Mutating a minibinder against a nuclear transport factor 2 family protein

The target is a nuclear transport factor 2 family protein from Pseudomonadota.

Target sequence: MNLRNWISGLLVSISLGAAAQEPTMDLEKQVADHERAFARTMADRDAAAFAEFVSTEGVFLSGPGRLVGREAVVAAWGPYFEGETPPFSWEPETVVVLESGSLALSTGPVLDPEGNKVAIFTTTWRQEEPGVWRVVFDRGNKACGE

Starting binder sequence: DDEVFAVDSEEEREEKIEYLAEYMKEHGLSPAEAVSELWDEMPEYFNSPFYLLILALKAKELL

In silico complex, binder last:
Amino acid sequence: MNLRNWISGLLVSISLGAAAQEPTMDLEKQVADHERAFARTMADRDAAAFAEFVSTEGVFLSGPGRLVGREAVVAAWGPYFEGETPPFSWEPETVVVLESGSLALSTGPVLDPEGNKVAIFTTTWRQEEPGVWRVVFDRGNKACGE
Amino acid sequence: DDEVFAVDSEEEREEKIEYLAEYMKEHGLSPAEAVSELWDEMPEYFNSPFYLLILALKAKELL
């Protein structure tokens, strides 16, 4: 008497590879590129483009005071865009993005027209739409002396 | 006036530029040195180091 055991049980594990979403697709690069584009508005003397980078609820810290909202920021910064020569330039040196991708901090040197470091900027960027970042906080601090 | 006004009036800005020109001449300072020296001492008067730099650059043009 022949007993036949049929073992049909190849466990096929189908690994659904989930490609990681964009959090490591260089969100730091996106923010750094936004910061550079923001700085370019000063180089280009383009106050309208500057305003577009500032969130409607953006807050700029200014000494013991603050500029609350895009309109206040634009009003205070408008005179900085007068004339042909940019009064200062800046570039991102350090960018850190929250794991959620919702907020980023950017910081770096501010240079005068002769290339002297005169301040350190700190900017908080918020991702308001995928790949679209706007400034929600900004501050200039004294540069460290030599 | 059509341009959105900054914190200072034009008259206030000119007074600060004149102050900086005299201060920088008296102390032999560049704009960057003026920012370094005055930002800590008078932050309410100059609002930000960016604004102070702009005023000091304009003040240098008077020297």
């Amino acid at each position: 008497m022949n007993l036949r055991n049929w073992i049909s049980g190849l466990l096929v594990s189908i690994s659904l590879g989930a490609a990681a979403q964009e959090p490591t697709m260089d969100l730091e690069k996106q923010v750094a590129d936004h910061e550079r584009a923001f700085a370019r508005t000063m180089a280009d003397r383009d106050a309208a483009a500057f305003a577009e980078f500032v969130s409607t609820e953006g807050v700029f810290l200014s000494g013991p005071g603050r500029l609350v909202g895009r309109e206040a920021v634009v009003a205070a910064w408008g005179p900085y865009f007068e004339g042909e020569t940019p009064p200062f330039s800046w570039e991102p040196e350090t960018v850190v993005v929250l794991e959620s991708g919702s907020l980023a901090l950017s910081t770096g040197p501010v240079l005068d027209p002769e290339g002297n470091k005169v301040a350190i900027f700190t900017t908080t960027w918020r991702q308001e739409e995928p790949g679209v970042w706007r400034v929600v906080f900004d501050r200039g601090n004294k540069a460290c002396g030599e | 006036d059509d341009e959105v006004f900054a914190v200072d009036s034009e008259e206030e800005r000119e007074e600060k530029i004149e102050y900086l020109a005299e201060y920088m001449k008296e102390h032999g300072l560049s704009p960057a040195e003026a920012v370094s020296e005055l930002w800590d001492e008078m932050p309410e008067y100059f609002n930000s180091p960016f604004y102070l730099l702009i005023l000091a650059l304009k003040a240098k043009e008077l020297l």

All structures and binding effects described here come from computation rather than measurement.

What does Val4Tyr/Glu44Ile do to the starting binder? Predicted binding stays about the same. One loop gains an aromatic ring and another trades an acid for a hydrophobic side chain, but neither version of the binder can be placed reliably on the target, so there are no contacts to compare. The starting design remains the running best.

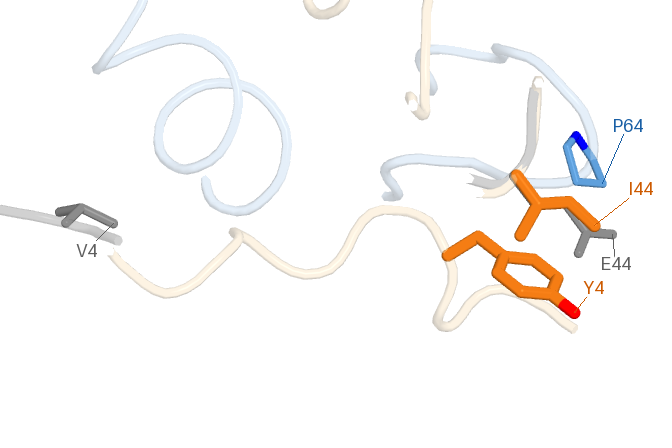
Val4Tyr/Glu44Ile and target Pro64, with the old binder laid onto the new pose, old side chains in gray, new ones in orange and target residues in blue. Dashes in these pictures mark polar contacts in a single prediction; some don't hold up in repeat predictions, and the text doesn't count them.

How does Val35Phe, in the binder's second helix, fare? Predicted binding is weaker. Phenylalanine is much bulkier than valine, but the binder's position is still uncertain, so no contact explains the loss. Val35 stays.

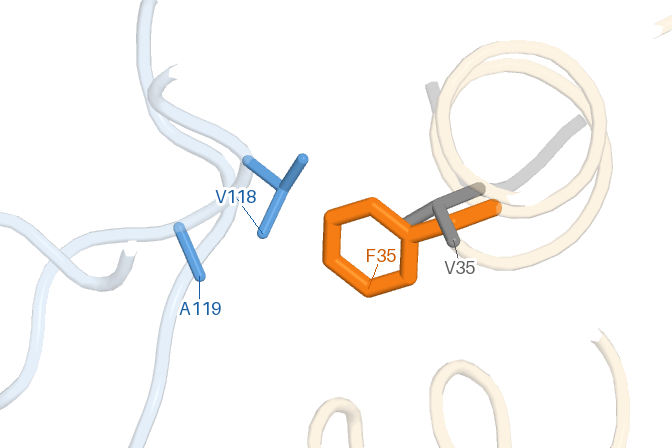
Val35Phe with target Val118 and Ala119.

What about Ile54Tyr in the third helix? Predicted binding is far stronger, and the binder now takes up a well-defined position. Its Tyr54 rests against Pro79 and Tyr80 on a target helix. Proline and tyrosine rings make good partners for a flat aromatic face, which probably offers a fit that branched isoleucine cannot. This design becomes the running best.

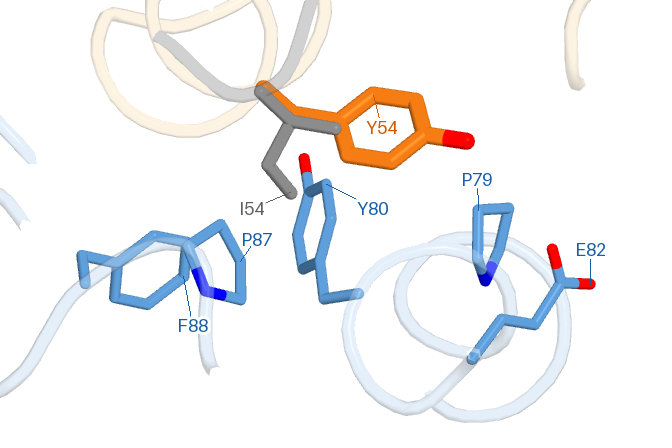
Ile54Tyr with target Pro79, Tyr80, Glu82, Pro87 and Phe88.

With Tyr54 carried forward, what comes of the loop mutations Pro43Leu/Asn47Gln? The modelled interface holds level. Leucine, like proline, only grazes target Gly63 and Pro64. The binder's Gln47 keeps the backbone-to-backbone hydrogen bond with target Gly63, and its backbone adds a bond to target Ser62, without any net benefit. Neither mutation is kept.

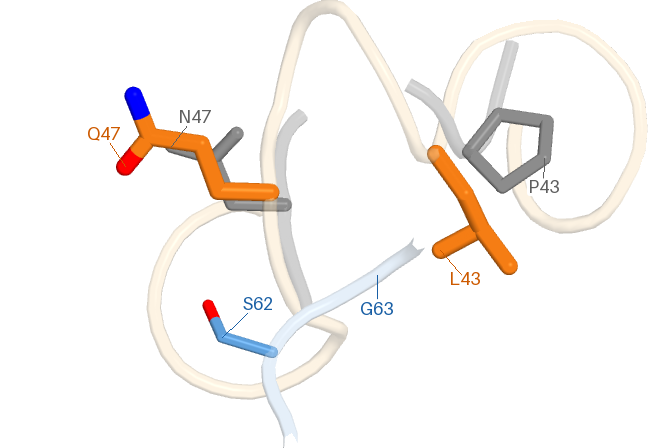
Pro43Leu/Asn47Gln with target Ser62 and Gly63.

What happens with Pro43Leu/Phe50Asp? Predicted binding is far weaker, and the binder loses its defined position. In the running best, Phe50 reaches from the third helix to target Trp77, Tyr80, Phe88, Val110, Arg139 and Gly140. Aspartate would underfill this largely aromatic and nonpolar pocket while bringing a charge into it. Since Pro43Leu is tolerated in the previous design, Phe50Asp is the likelier cause. The pair is discarded.

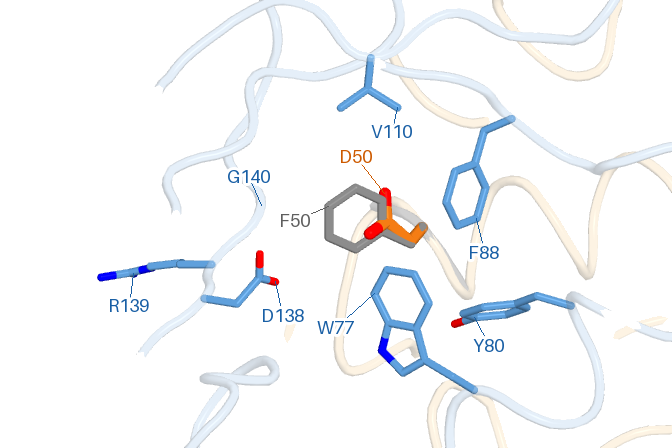
Phe50Asp, with the variant laid onto the earlier design's pose, among target Trp77, Tyr80, Phe88, Val110, Arg139 and Gly140.

Does Glu3Tyr, in the binder's N-terminal loop, make a difference? Predicted binding is essentially unchanged. The glutamate has no lasting contact with the target, whereas the tyrosine lies against target Arg66 and pairs with its backbone through a hydrogen bond. Added contact does not always improve a design, and the running best keeps Glu3.

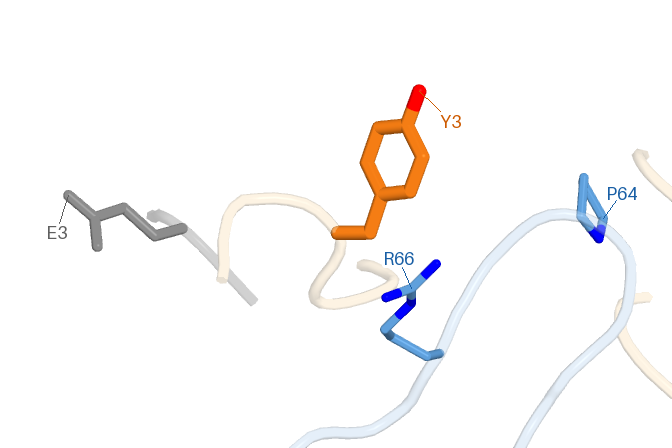
Glu3Tyr with target Pro64 and Arg66, the old binder laid onto the new pose.

Where does Phe5Glu/Leu53Val lead? The modelled interface is about as good as before. At binder position 5, packing against target Gly65 and Arg66 gives way to a hydrogen bond with target Ser62, while the backbone bond to Arg66 survives. In the third helix, Leu53 touches target Phe88 and Asp112, but the shorter valine meets target Val118 instead. These exchanges may each be neutral or may cancel, and neither is adopted.

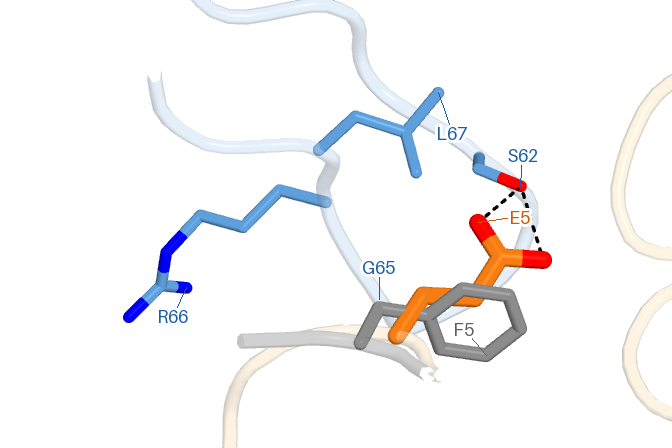
Phe5Glu with target Ser62, Gly65, Arg66 and Leu67.

And Phe5Ile/Asn47Pro? Again, predicted binding hardly moves. The binder's Ile5 keeps the backbone bond to target Arg66 but shifts its packing to target Leu67. Its Pro47 leans on target Ser62 and retains the bond to target Gly63. Elsewhere, binder Trp39 replaces Pro49 against target Asn141, and binder Asp40 stops packing against target Lys142. A level result can hide opposing effects, but the running best stays as it is.

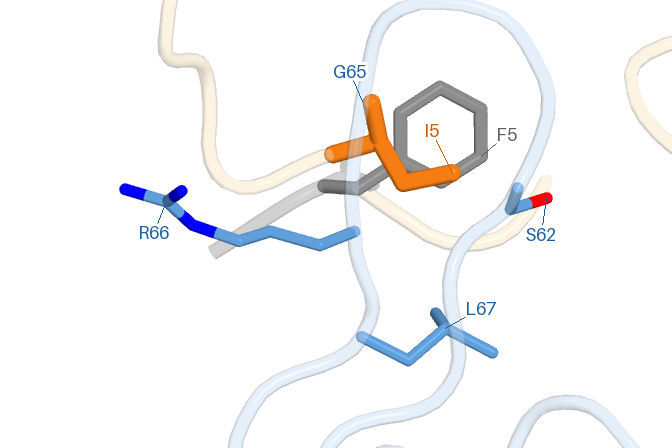
Phe5Ile with target Ser62, Gly65, Arg66 and Leu67.

How does the binder respond to Asp40His/Pro49Ser? The modelled interface deteriorates sharply. Asp40, in the second helix, forms a salt bridge with target Lys142, while histidine finds no stable partner. Pro49, in the third helix, sits against target Ala119, Gly140 and Asn141, which serine only brushes. Losing the charge pair, the ring's close fit or both could explain the drop. A new contact between binder Ser48 and target Ser62 does not compensate, and the design is set aside.

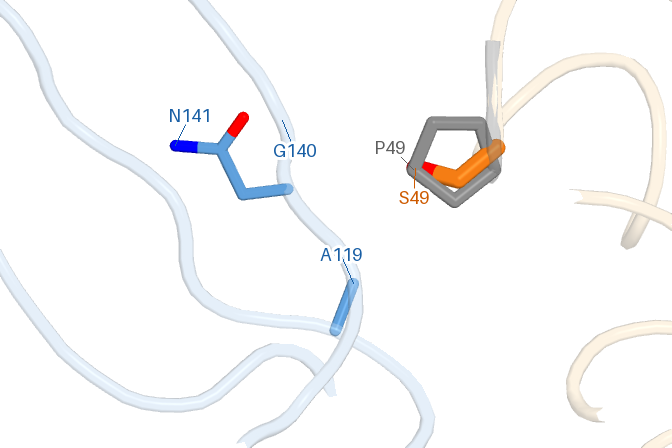
Pro49Ser with target Ala119, Gly140 and Asn141.

What does Phe5Ile/Leu57Gln do? Predicted binding is stronger. The binder's Ile5 nestles against target Ser62 and Leu67, keeping the backbone bond to Arg66. In the third helix, Leu57 touches target Pro87 and Pro113; glutamine gives up Pro113 but stays against Pro87 and hydrogen bonds to its backbone, something a leucine side chain cannot do. The backbone of binder Ser36 also gains a bond to target Lys142. Either mutation could be responsible, and both enter the running best.

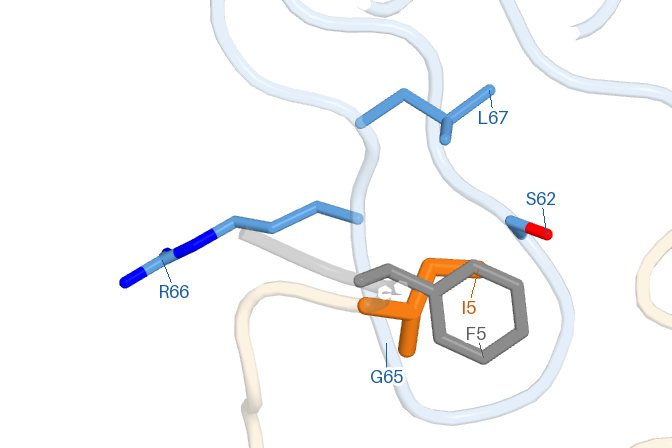
Phe5Ile beside target Ser62, Gly65, Arg66 and Leu67.

What does Asn47Pro do by itself on this new background? It makes predicted binding weaker. The backbone of binder Asn47 now hydrogen bonds to target Ser62 as well as Gly63. Proline keeps the Gly63 bond but merely touches Ser62, plausibly because it has no backbone NH to donate. Binder Gln57 gains contact with target Pro113, but binder Ser36, Pro49 and Phe50 lose their links to target Lys142, Asn141 and Arg139, respectively. This hints that proline masks a benefit from Ile5 in the earlier pairing. Asn47 stays.

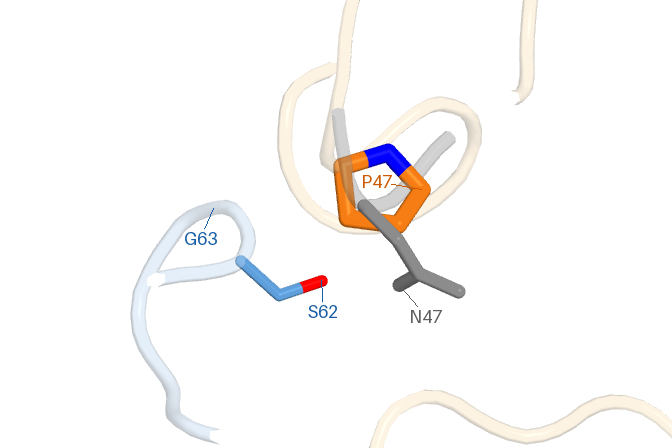
Asn47Pro with target Ser62 and Gly63.

How does Glu44Ile/Tyr51Leu turn out? The modelled interface deteriorates. The binder's Glu44 rests on target Pro64, which isoleucine scarcely reaches. In the third helix, Leu51 preserves a backbone hydrogen bond to target Tyr80 but loses the tyrosine's packing against it, and binder Phe50 loses touch with target Arg139. The missing aromatic contact is a plausible cause, although the two mutations cannot be separated. Both are dropped.

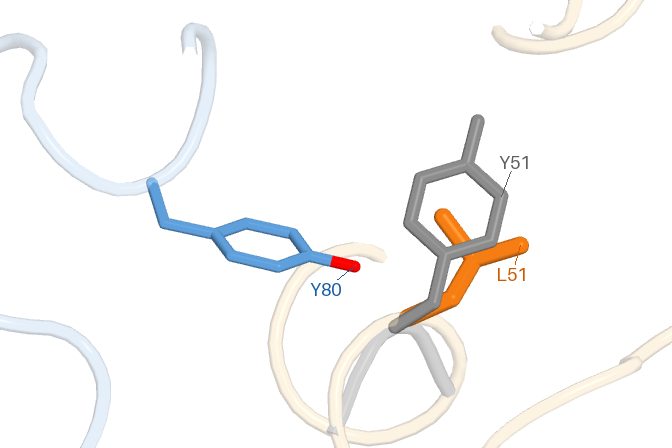
Tyr51Leu with target Tyr80.

What is the effect of Ile5Phe/Tyr54Phe? Predicted binding comes out weaker. The binder's Phe54 keeps the tyrosine's contacts with target Pro79, Tyr80 and Pro87. Its restored Phe5, however, only skims target Arg66, losing the backbone bond and the packing against target Ser62 and Leu67, and binder Val4 parts from target Val68. The contacts point toward position 5, though a role for the Tyr54 hydroxyl cannot be excluded. The running best is unchanged.

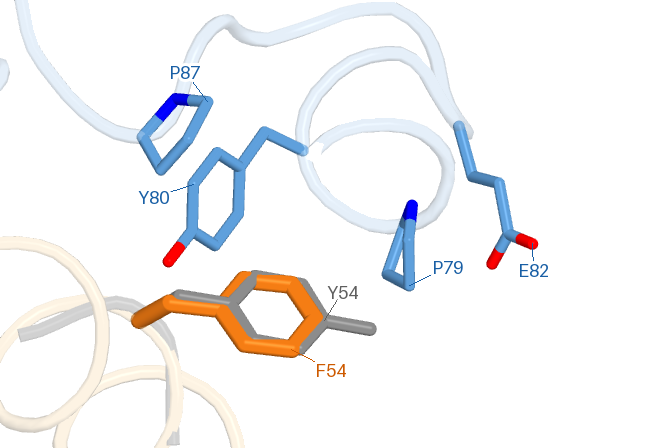
Tyr54Phe with target Pro79, Tyr80, Glu82 and Pro87.

Does Asp2Tyr/Val35Met shift the balance? There is little change in predicted binding. Binder position 2 trades a salt bridge with target Arg66 for packing against it, and the longer Met35 settles onto target Val118, which valine hardly meets. Binder Ile5 and Phe50 broaden their contacts, while Val4, Ala32 and Asp40 lose packing against target Val68, Asn116 and Lys142, respectively. Gains and losses seem to offset each other, and the pair is not retained.

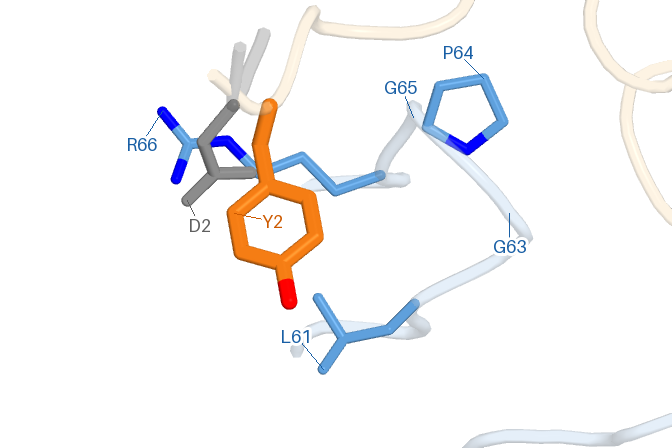
Asp2Tyr with target Leu61, Gly63, Pro64, Gly65 and Arg66.

What about Val4Tyr/Glu44Leu? Predicted binding is weaker. Both loop positions keep their target partners, Val68 and Pro64, and binder Ile5 and Pro43 even add contacts. Binder Ala32 does lose target Asn116, but the contacts give no clear explanation for the decline. Neither mutation goes forward.

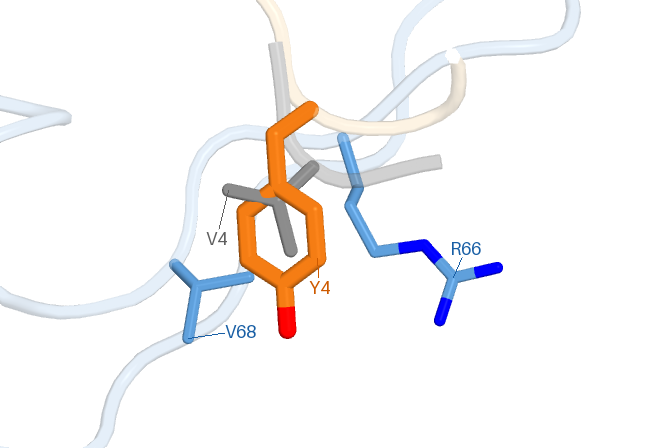
Val4Tyr with target Arg66 and Val68.

How does Val7Pro/Glu44Ala fare? The modelled interface improves. In the N-terminal loop, Pro7 keeps valine's contacts with target Ala75 and Ala76 and adds target Leu67, while the small Ala44 still reaches target Pro64. Binder Val4 gains target Arg66, and binder Phe50 gains target Ala119 but loses Tyr80. Proline may stiffen the loop in a shape that suits this nonpolar patch, although neither mutation is tested alone. Both are kept.

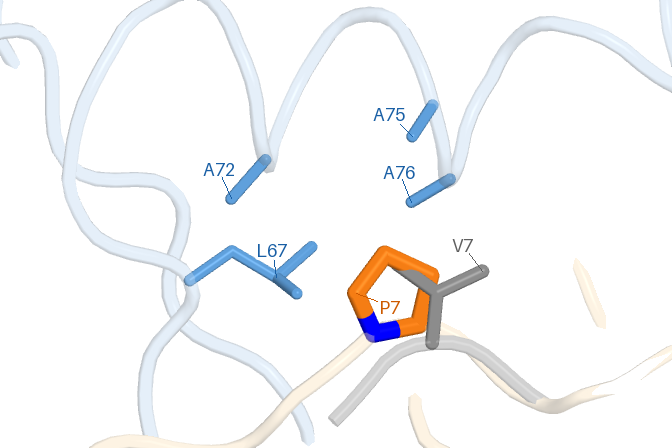
Val7Pro with target Leu67, Ala72, Ala75 and Ala76.

That design is the best overall. It carries Phe5Ile/Val7Pro/Glu44Ala/Ile54Tyr/Leu57Gln, its interface is confidently modelled, and its predicted binding is far stronger than that of the starting design.

Final binder sequence: DDEVIAPDSEEEREEKIEYLAEYMKEHGLSPAEAVSELWDEMPAYFNSPFYLLYLAQKAKELL

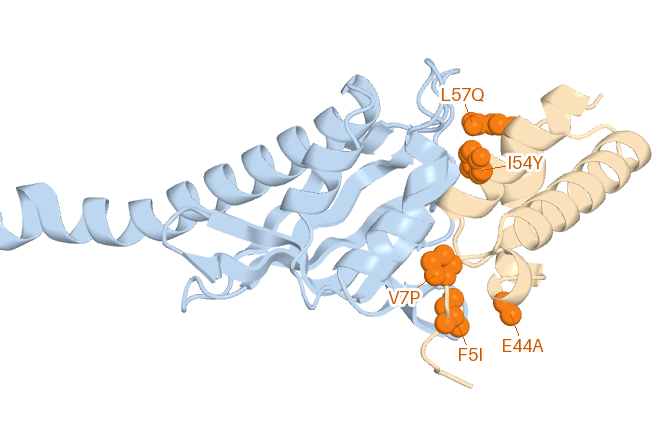
The final complex, with the target in pale blue, the binder in pale orange and the side chains that differ from the start as orange spheres.

For this target, the predictions favor an aromatic core on the binder's third helix. Tyr54, against target Pro79, Tyr80 and Pro87, has the clearest support, since that mutation alone brings a large gain. Binder Phe50 occupies the pocket lined by target Trp77, Phe88, Val110 and Phe121, and binder Tyr51 adds a ring against target Tyr80. Around them, the favored design has a compact Pro49 on the target strands, a hydrophobic Leu53 against target Phe88 and Val118, and a polar Gln57 bonded to the backbone of target Pro87.

In the binder's loops, the predictions favor backbone hydrogen bonds supported by modest side chains. Glu3 and Ile5 pair with the backbone of target Arg66, and Asn47 with that of target Gly63. Nonpolar Val4, Ile5 and Pro7 cover target Leu67, Val68, Ala75 and Ala76, and alanine suffices at binder position 44. The binder's acidic Asp2 and Asp40 meet the positive charges of target Arg66 and Lys142, though the Asp2 salt bridge appears replaceable.

The predictions disfavor proline at binder position 47. On the less certain evidence of paired mutations, they argue most against a charge at position 50 and against losing Asp40 and Pro49 together, and they also caution against removing the ring at 51, restoring phenylalanine at 5 or placing a large aliphatic side chain at 44.